# Nanobody side chains at the surface of a thioesterase domain

The target was a thioesterase domain-containing protein from Acetobacteraceae. Its site combined helical surface, where acidic and nonpolar residues mingled, with largely hydrophobic loops.

Target sequence: MTTRPRLGRRALLFLPPALAGCSSGIGESLPGPPRARIVLFRGIAEISTGFDDFARRLRDASYSASVHSHLAAEHVAERLVRLDREGRLPRPLCIGGHSLGADAAIEVSGELWTRSLATDALFTLDPVLVGTVAPGPRRVTNFYQAHNGFGRPLAPRDGFTGPIENIELSGEPGLGHFNMDASPLIQQAILVRIRALTGS

Starting nanobody: QVQLQESGGGLVQAGGSLRLSCAASGRTDGIVLMAWFRQTPGKEREFVAAIFGPNGRPLYADSVKGRLTISRGNAKNTVSLQMNVLKPDDTAVYYCAAVTLKGFIFSLYWGQGTQVTVSS

Modelled complex:
Amino acid sequence: MTTRPRLGRRALLFLPPALAGCSSGIGESLPGPPRARIVLFRGIAEISTGFDDFARRLRDASYSASVHSHLAAEHVAERLVRLDREGRLPRPLCIGGHSLGADAAIEVSGELWTRSLATDALFTLDPVLVGTVAPGPRRVTNFYQAHNGFGRPLAPRDGFTGPIENIELSGEPGLGHFNMDASPLIQQAILVRIRALTGS
Amino acid sequence: QVQLQESGGGLVQAGGSLRLSCAASGRTDGIVLMAWFRQTPGKEREFVAAIFGPNGRPLYADSVKGRLTISRGNAKNTVSLQMNVLKPDDTAVYYCAAVTLKGFIFSLYWGQGTQVTVSS
Repeated sequence: MTTRPRLGRRALLFLPPALAGCSSGIGESLPGPPRARIVLFRGIAEISTGFDDFARRLRDASYSASVHSHLAAEHVAERLVRLDREGRLPRPLCIGGHSLGADAAIEVSGELWTRSLATDALFTLDPVLVGTVAPGPRRVTNFYQAHNGFGRPLAPRDGFTGPIENIELSGEPGLGHFNMDASPLIQQAILVRIRALTGS
Repeated sequence: QVQLQESGGGLVQAGGSLRLSCAASGRTDGIVLMAWFRQTPGKEREFVAAIFGPNGRPLYADSVKGRLTISRGNAKNTVSLQMNVLKPDDTAVYYCAAVTLKGFIFSLYWGQGTQVTVSS
């Protein structure tokens, strides 16, 4: 039974549990100006622990990266709007998520748009509830598996005009719904697209 | 705002069966999924199965496919977990969960859990 790919539990890596759990990663200190702002949402019961390692790698590459529970969607949206109004939101702004976190990323990008804040790129890994994207993201990349029973392709909602790239990964060995966030293939594909936005 | 009540846990011999049930009450009209998780001591909660909305499809973790079956109960906002051919490794506290979505805001509710113990 090899269905538990997440041996990298974050229990041994101290995350501060106190005040900082929801939004500590937004505005984290970096050695110089950040190259972009990357916000990642995890799925139910904190199943998307591969995003913790990914965010660390992004921060090592001078991105302002943070990981949040999908339950923090409102708090994260308010923080991003405030930073934007203060002229302190690094651009490009990229938002991503896995499982229910993917659905949260979709909904947050739409909410930010109602507040005049565009998302430069949206990345979704196997969204499970939402099948359409409202106006807000300039571009969308959706990684999903049609046959795993969870993921779905995304379509534009009325008013959305950017490209939507649906990348179907059912043929990828060892990849399933619960390990997509830790996939080196998917992490690399996201990083390549983020680098393209930052002037490569 | 949503209360979840599990039932049906207990002690069973290996190879046996149990049926867990979970009923949601309170403000249930926003529920977009109900799910079962399980937890053994010292480990994180493990996803078992989910069902999306009143007509949604059941979804399973690979580790339980074919032995555990989530289904909708007769009453609205009730889900069941049929557990067959139980093994000692299935021993855990089983938690019901419900997710609501209103606007862009998700909320997660947990039941108190029900102990399943499988003896060899």

Numbering runs sequentially along each chain, not by an antibody scheme. All structures and binding effects were predicted by computation, and none was measured. Each candidate carried mutations in the binder and was compared with the best design so far.

## 1. Phe104His + Leu108Val

Were the binder to take on Phe104His + Leu108Val, the predicted result would be a large loss of binding. In CDR3, Phe104 had rested on target Ala73, Glu74, Ala77, Glu107 and Glu111, and Leu108 on target Leu71. The candidate could not be placed reliably, and either mutation might have been responsible.

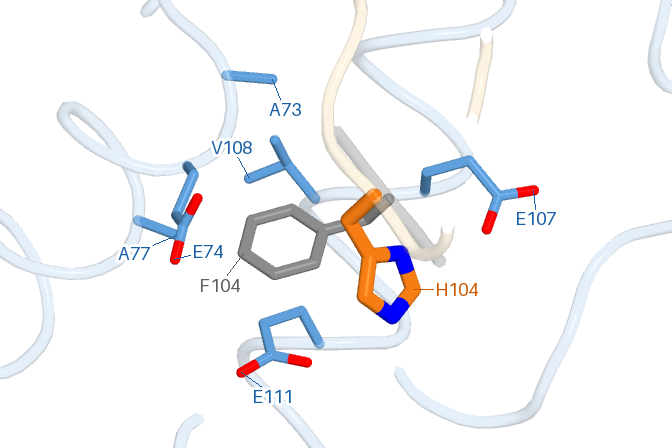
Phe104His near target Ala73, Glu74, Glu107 and Glu111, with the old side chain gray, the new one orange and target residues blue. These views use one predicted model apiece and draw its polar contacts as dashes; the description keeps to bonds found in a majority of the models.

## 2. Leu33Val

In simulations, the Leu33Val variant was predicted to bind more favorably than the starting design, and it was carried forward. The shorter CDR1 side chain still touched target Leu100, which binder Phe52 now also reached. Valine may have left its neighbor more room.

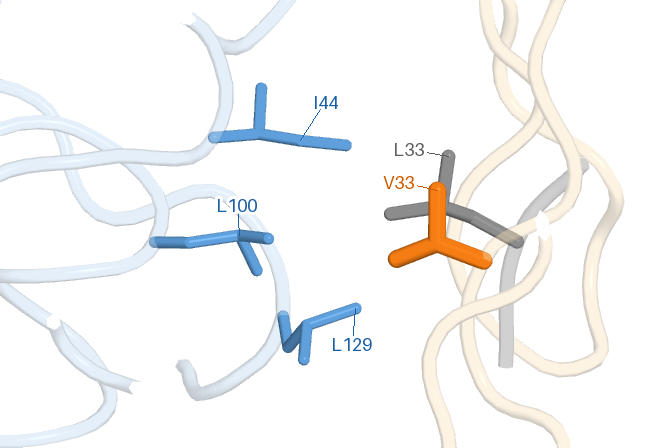
Leu33Val beside target Ile44, Leu100 and Leu129.

## 3. Val32Leu + Phe104Tyr

I'd call Val32Leu + Phe104Tyr a loser for predicted binding. Leu32 in CDR1 met target Leu129 as valine had, and Tyr104 kept phenylalanine's helical partners. The unchanged contacts did not explain the decline.

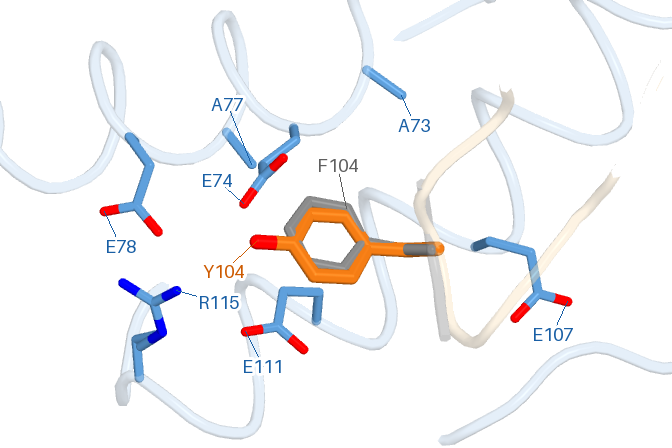
Phe104Tyr among target Ala73, Glu74, Ala77, Glu107 and Glu111.

## 4. Phe52Ile + Arg57Ala

With Phe52Ile + Arg57Ala in CDR2, predicted binding was about unchanged, and the pair was not kept. Phe52 had touched target Leu100, Val128, Leu129 and Phe150, whereas isoleucine reached only Val128. Ala57 stayed against target Phe150 but lost arginine's hydrogen bond to the Gly149 backbone. These lost contacts seemed dispensable.

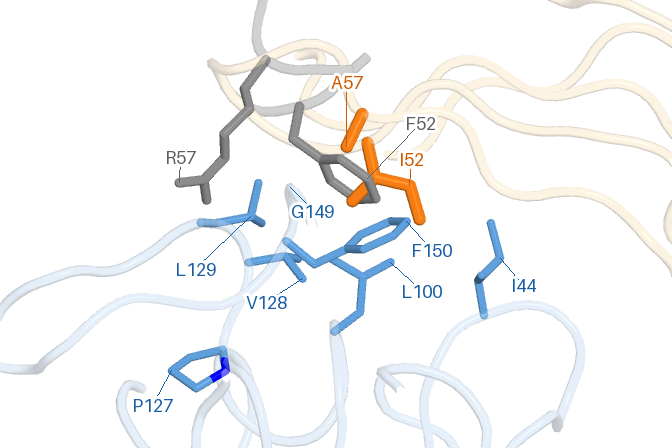
Phe52Ile + Arg57Ala near target Val128, Leu129, Gly149 and Phe150.

## 5. Arg57Ser + Phe106Leu

The Arg57Ser + Phe106Leu variant was predicted to bind far less favorably, with no dependable pose. Arg57 had engaged target Gly149 and Phe150, while Phe106 in CDR3 had lain against target His70, Leu71, Asp103 and Ala104. Since position 57 had tolerated alanine, the missing ring was the likelier cause.

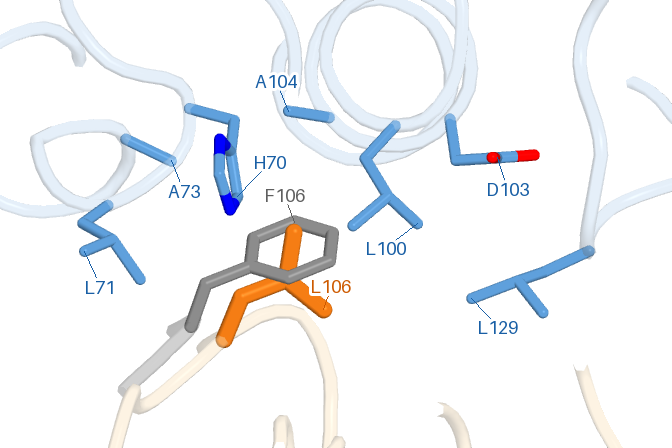
Phe106Leu near target His70, Leu71, Asp103 and Ala104.

## 6. Val33Leu + Arg57Thr

Val33Leu + Arg57Thr counted as a loser for predicted binding. Thr57 preserved the hydrogen bond to target Gly149 and the packing on Phe150. However, Leu33 met target Ile44 instead of Leu100, and binder Phe52 lost target Leu129, consistent with valine fitting better at position 33.

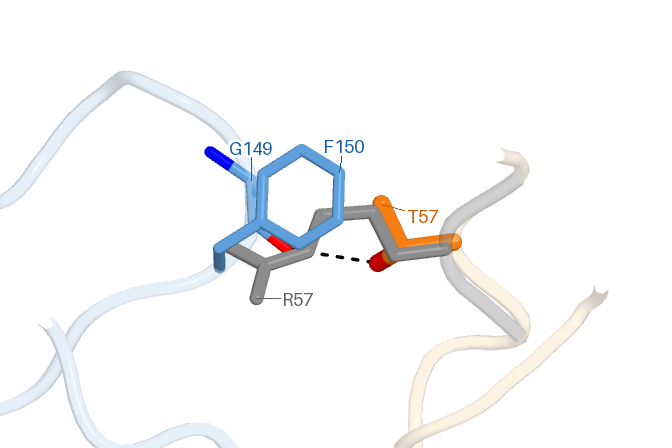
Arg57Thr beside target Gly149 and Phe150, with the old binder laid onto the new pose.

## 7. Phe106Val

Were the binder to adopt Phe106Val, the expected result would be a large loss of binding. No trustworthy pose emerged. Valine, though hydrophobic, was probably too short to span the surface the ring had covered, from target His70 and Leu71 to Asp103 and Ala104.

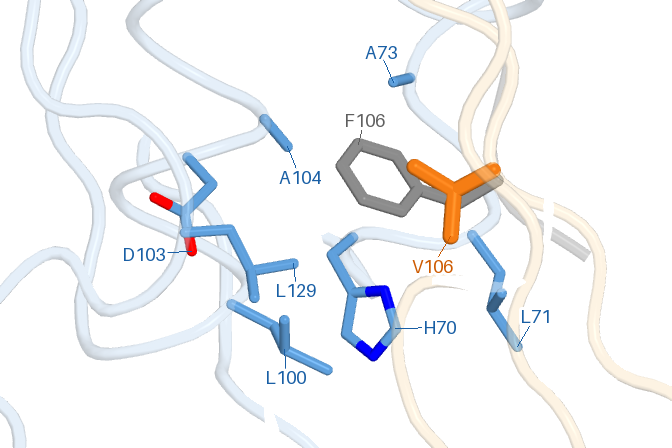
Phe106Val near target His70, Leu71, Asp103 and Ala104.

## 8. Phe104Asn + Ile105Tyr

In simulations, Phe104Asn + Ile105Tyr was predicted to bind far less favorably than the best design so far. Asn104 traded broad helical packing for a hydrogen bond to target Glu111. Tyr105 retained isoleucine's contact with target Glu74 and added Ala73, while binder Phe106 left target Leu71 and reached Leu129. An exposed hydrogen bond may have been poor compensation for nonpolar packing, though tyrosine could share the blame.

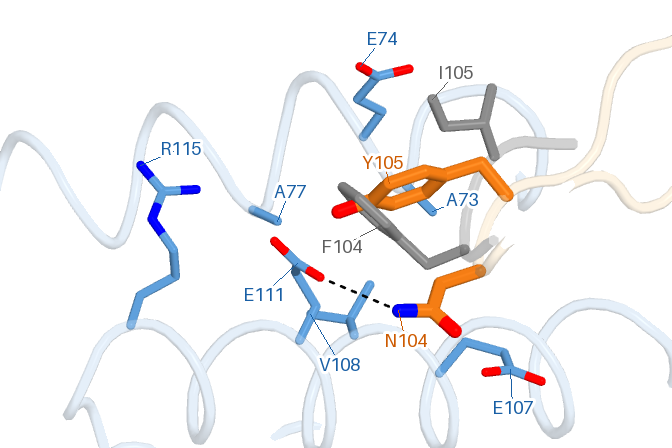
Phe104Asn + Ile105Tyr beside target Ala73, Glu74 and Glu111.

## 9. Phe106Leu

I'd call Phe106Leu a heavy loser for predicted binding. Leucine held target His70 and Ala104 but gave up Leu71 and Asp103, and binder Phe52 lost target Leu129. This single mutation suggested that hydrophobicity could not replace the ring's breadth.

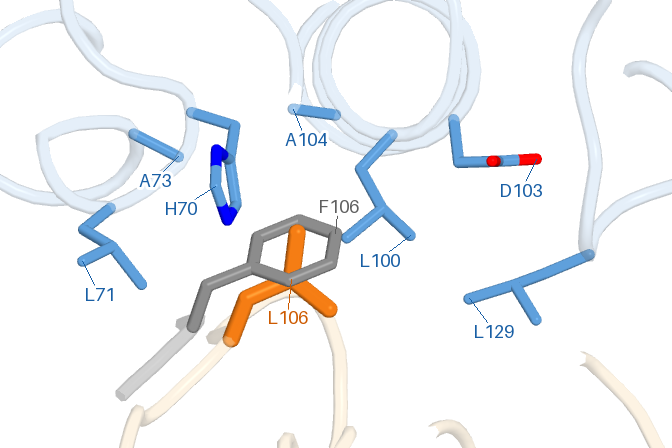
Phe106Leu among target His70, Leu71, Asp103 and Ala104.

## 10. Leu101Lys + Phe104Val

With Leu101Lys + Phe104Val in CDR3, predicted binding improved, and both were carried forward. Leu101 had only grazed target Glu107, whereas lysine packed against it and formed a salt bridge. Val104 touched target Glu74, Glu107, Val108 and Glu111, and its backbone hydrogen-bonded to that of Glu74.

Binder Phe106 gained target Ala73 and Leu100 but lost Asp103, while binder Phe37 and Phe52 lost target Ile44 and Leu100, respectively. Charge pairing and a closer fit to the helices could both have helped.

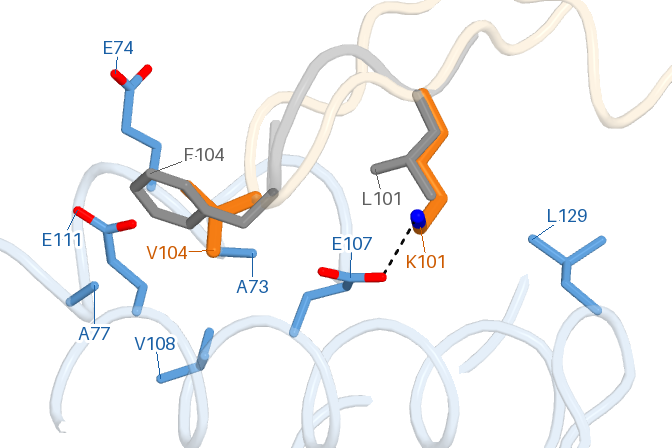
Leu101Lys + Phe104Val near target Glu74, Glu107, Val108 and Glu111.

## 11. Gly103Asn + Phe106Val

The Gly103Asn + Phe106Val variant was computed to bind far less favorably and could not be positioned with confidence. Gly103 in CDR3 had merely brushed target Glu107, while Phe106 had covered target His70, Leu71, Ala73, Leu100 and Ala104. Phe106Val alone had been similarly costly, so asparagine's effect remained unknown.

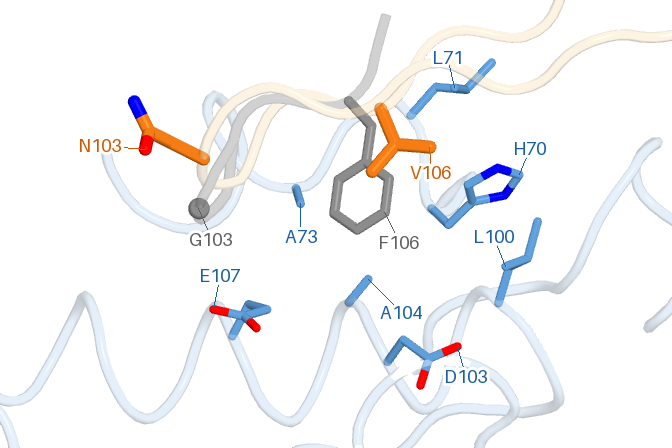
Gly103Asn + Phe106Val near target His70, Leu71, Ala104 and Glu107.

## 12. Lys101His

Lys101His was neutral for predicted binding, so lysine stayed. Histidine still packed against target Glu107, with a hydrogen bond replacing the salt bridge, and nearby hydrophobic contacts were reshuffled. A polar partner for this glutamate appeared sufficient, even without a full positive charge.

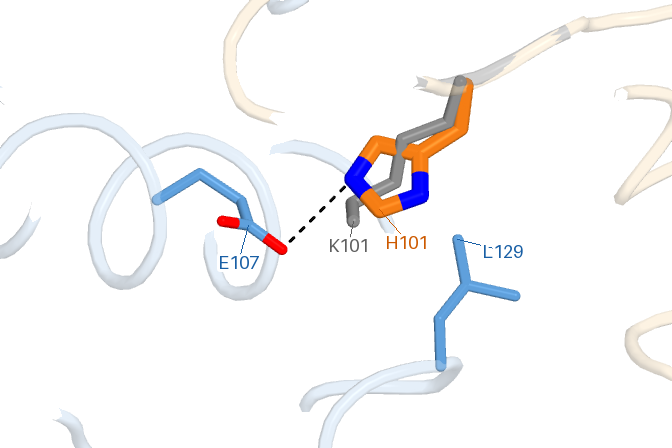
Lys101His beside target Glu107 and Leu129.

## 13. Phe106Leu

Were the best design so far to take on Phe106Leu, the predicted result would be a large loss of binding. Where the ring had spanned target His70, Leu71, Ala73, Leu100 and Ala104, leucine gave no credible pose. The mutations at positions 101 and 104 had apparently not relieved the dependence on phenylalanine.

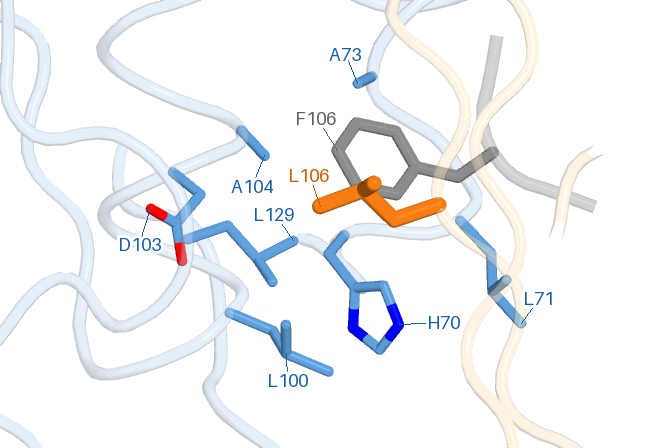
Phe106Leu near target His70, Leu71, Ala73, Leu100 and Ala104.

## 14. Phe52Thr + Pro58Thr

In simulations, Phe52Thr + Pro58Thr was predicted to bind more favorably, and this CDR2 pair was carried forward. The pose shifted. Phe52 had touched target Ile44, Val128 and Phe150, whereas Thr52 met Leu129. Position 58 stayed peripheral, grazing target Gly149 instead of Phe150.

Binder Arg57 gained hydrogen bonds to the backbone of target Val128 and Phe150, and binder Phe37 regained target Ile44. Binder Val33 and Phe106 lost target Leu100, and binder Phe47 lost target Ala45. Removing the ring, the rigid proline or both may have let CDR2 settle against the target's loops.

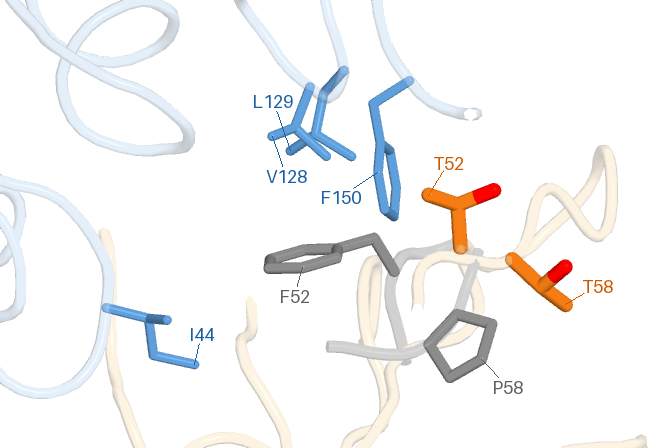
Phe52Thr + Pro58Thr near target Ile44, Val128, Leu129 and Phe150.

## 15. Val99Tyr + Leu108Glu

I'd call Val99Tyr + Leu108Glu neutral for predicted binding, and this CDR3 pair was not kept. Tyr99 touched target Ile44 and Leu100 as valine had, while Glu108 retained target Leu71 but lost Ile44. Binder Phe106 regained target Leu100, but binder Thr52, Val104 and Trp110 each lost some packing. Gains and losses may have balanced.

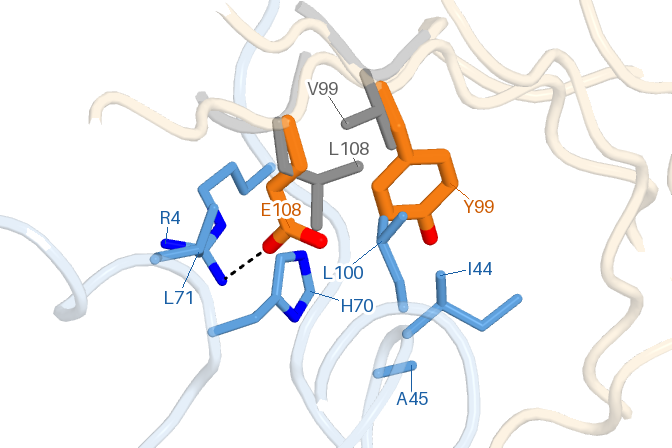
Val99Tyr + Leu108Glu near target Ile44, Leu71 and Leu100.

## 16. Thr58His + Leu59Trp

With Thr58His + Leu59Trp in CDR2, predicted binding declined. His58, like threonine, scarcely reached target Gly149. Trp59 kept leucine's contact with target Phe150, added Val128 and Gly149, and hydrogen-bonded to the Gly149 backbone. Yet binder Thr52 lost target Leu129 and binder Trp110 lost target Ala45, so the added bulk may have disturbed the wider fit.

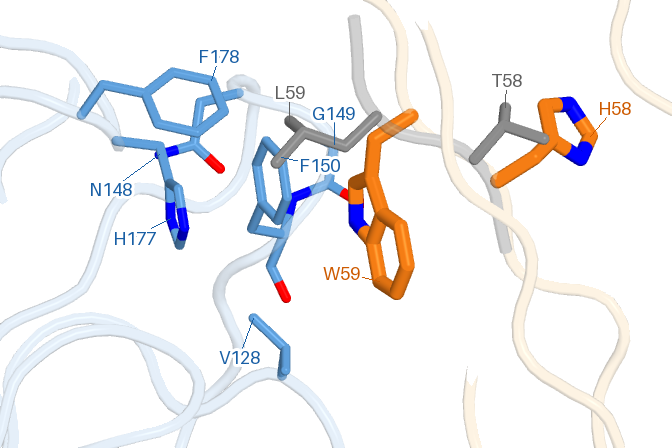
Thr58His + Leu59Trp near target Val128, Gly149 and Phe150.

## The resulting design

Candidate 14 was the best overall, combining Leu33Val + Phe52Thr + Pro58Thr + Leu101Lys + Phe104Val. Its predicted binding was far better than the starting design's, and its interface was modelled with confidence.

Final sequence: QVQLQESGGGLVQAGGSLRLSCAASGRTDGIVVMAWFRQTPGKEREFVAAITGPNGRTLYADSVKGRLTISRGNAKNTVSLQMNVLKPDDTAVYYCAAVTKKGVIFSLYWGQGTQVTVSS

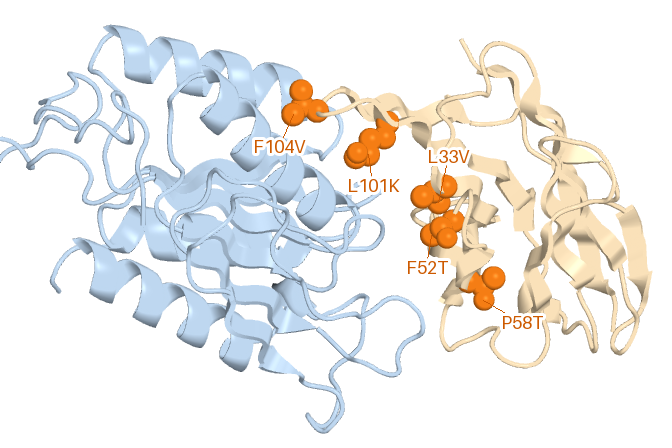
The whole final complex, with the target pale blue, the binder pale orange and side chains that differ from the start as orange spheres.

## What the target wants

Above all, the predictions favored phenylalanine at binder position 106, against target His70, Leu71, Ala73 and Ala104. Beside it, they favored nonpolar valine at 104 on the helices, together with lysine or histidine at 101 facing target Glu107.

At the target's loops, they favored compact valine at binder position 33 and threonines at 52 and 58, the latter tested only as a pair. Binder Arg57 hydrogen-bonded to the target's backbone, although it had been replaceable earlier. Framework residues Phe37, Phe47 and Trp110, never varied, supplied packing on target Ile44, Ala45 and Phe178.

The clearest change to avoid was leucine or valine at binder position 106. Histidine, asparagine or tyrosine at 104 and added bulk at 58 and 59 were also disfavored, though only tested in pairs. Overall, the predictions favored a good fit across the whole site over extra contacts at any one residue.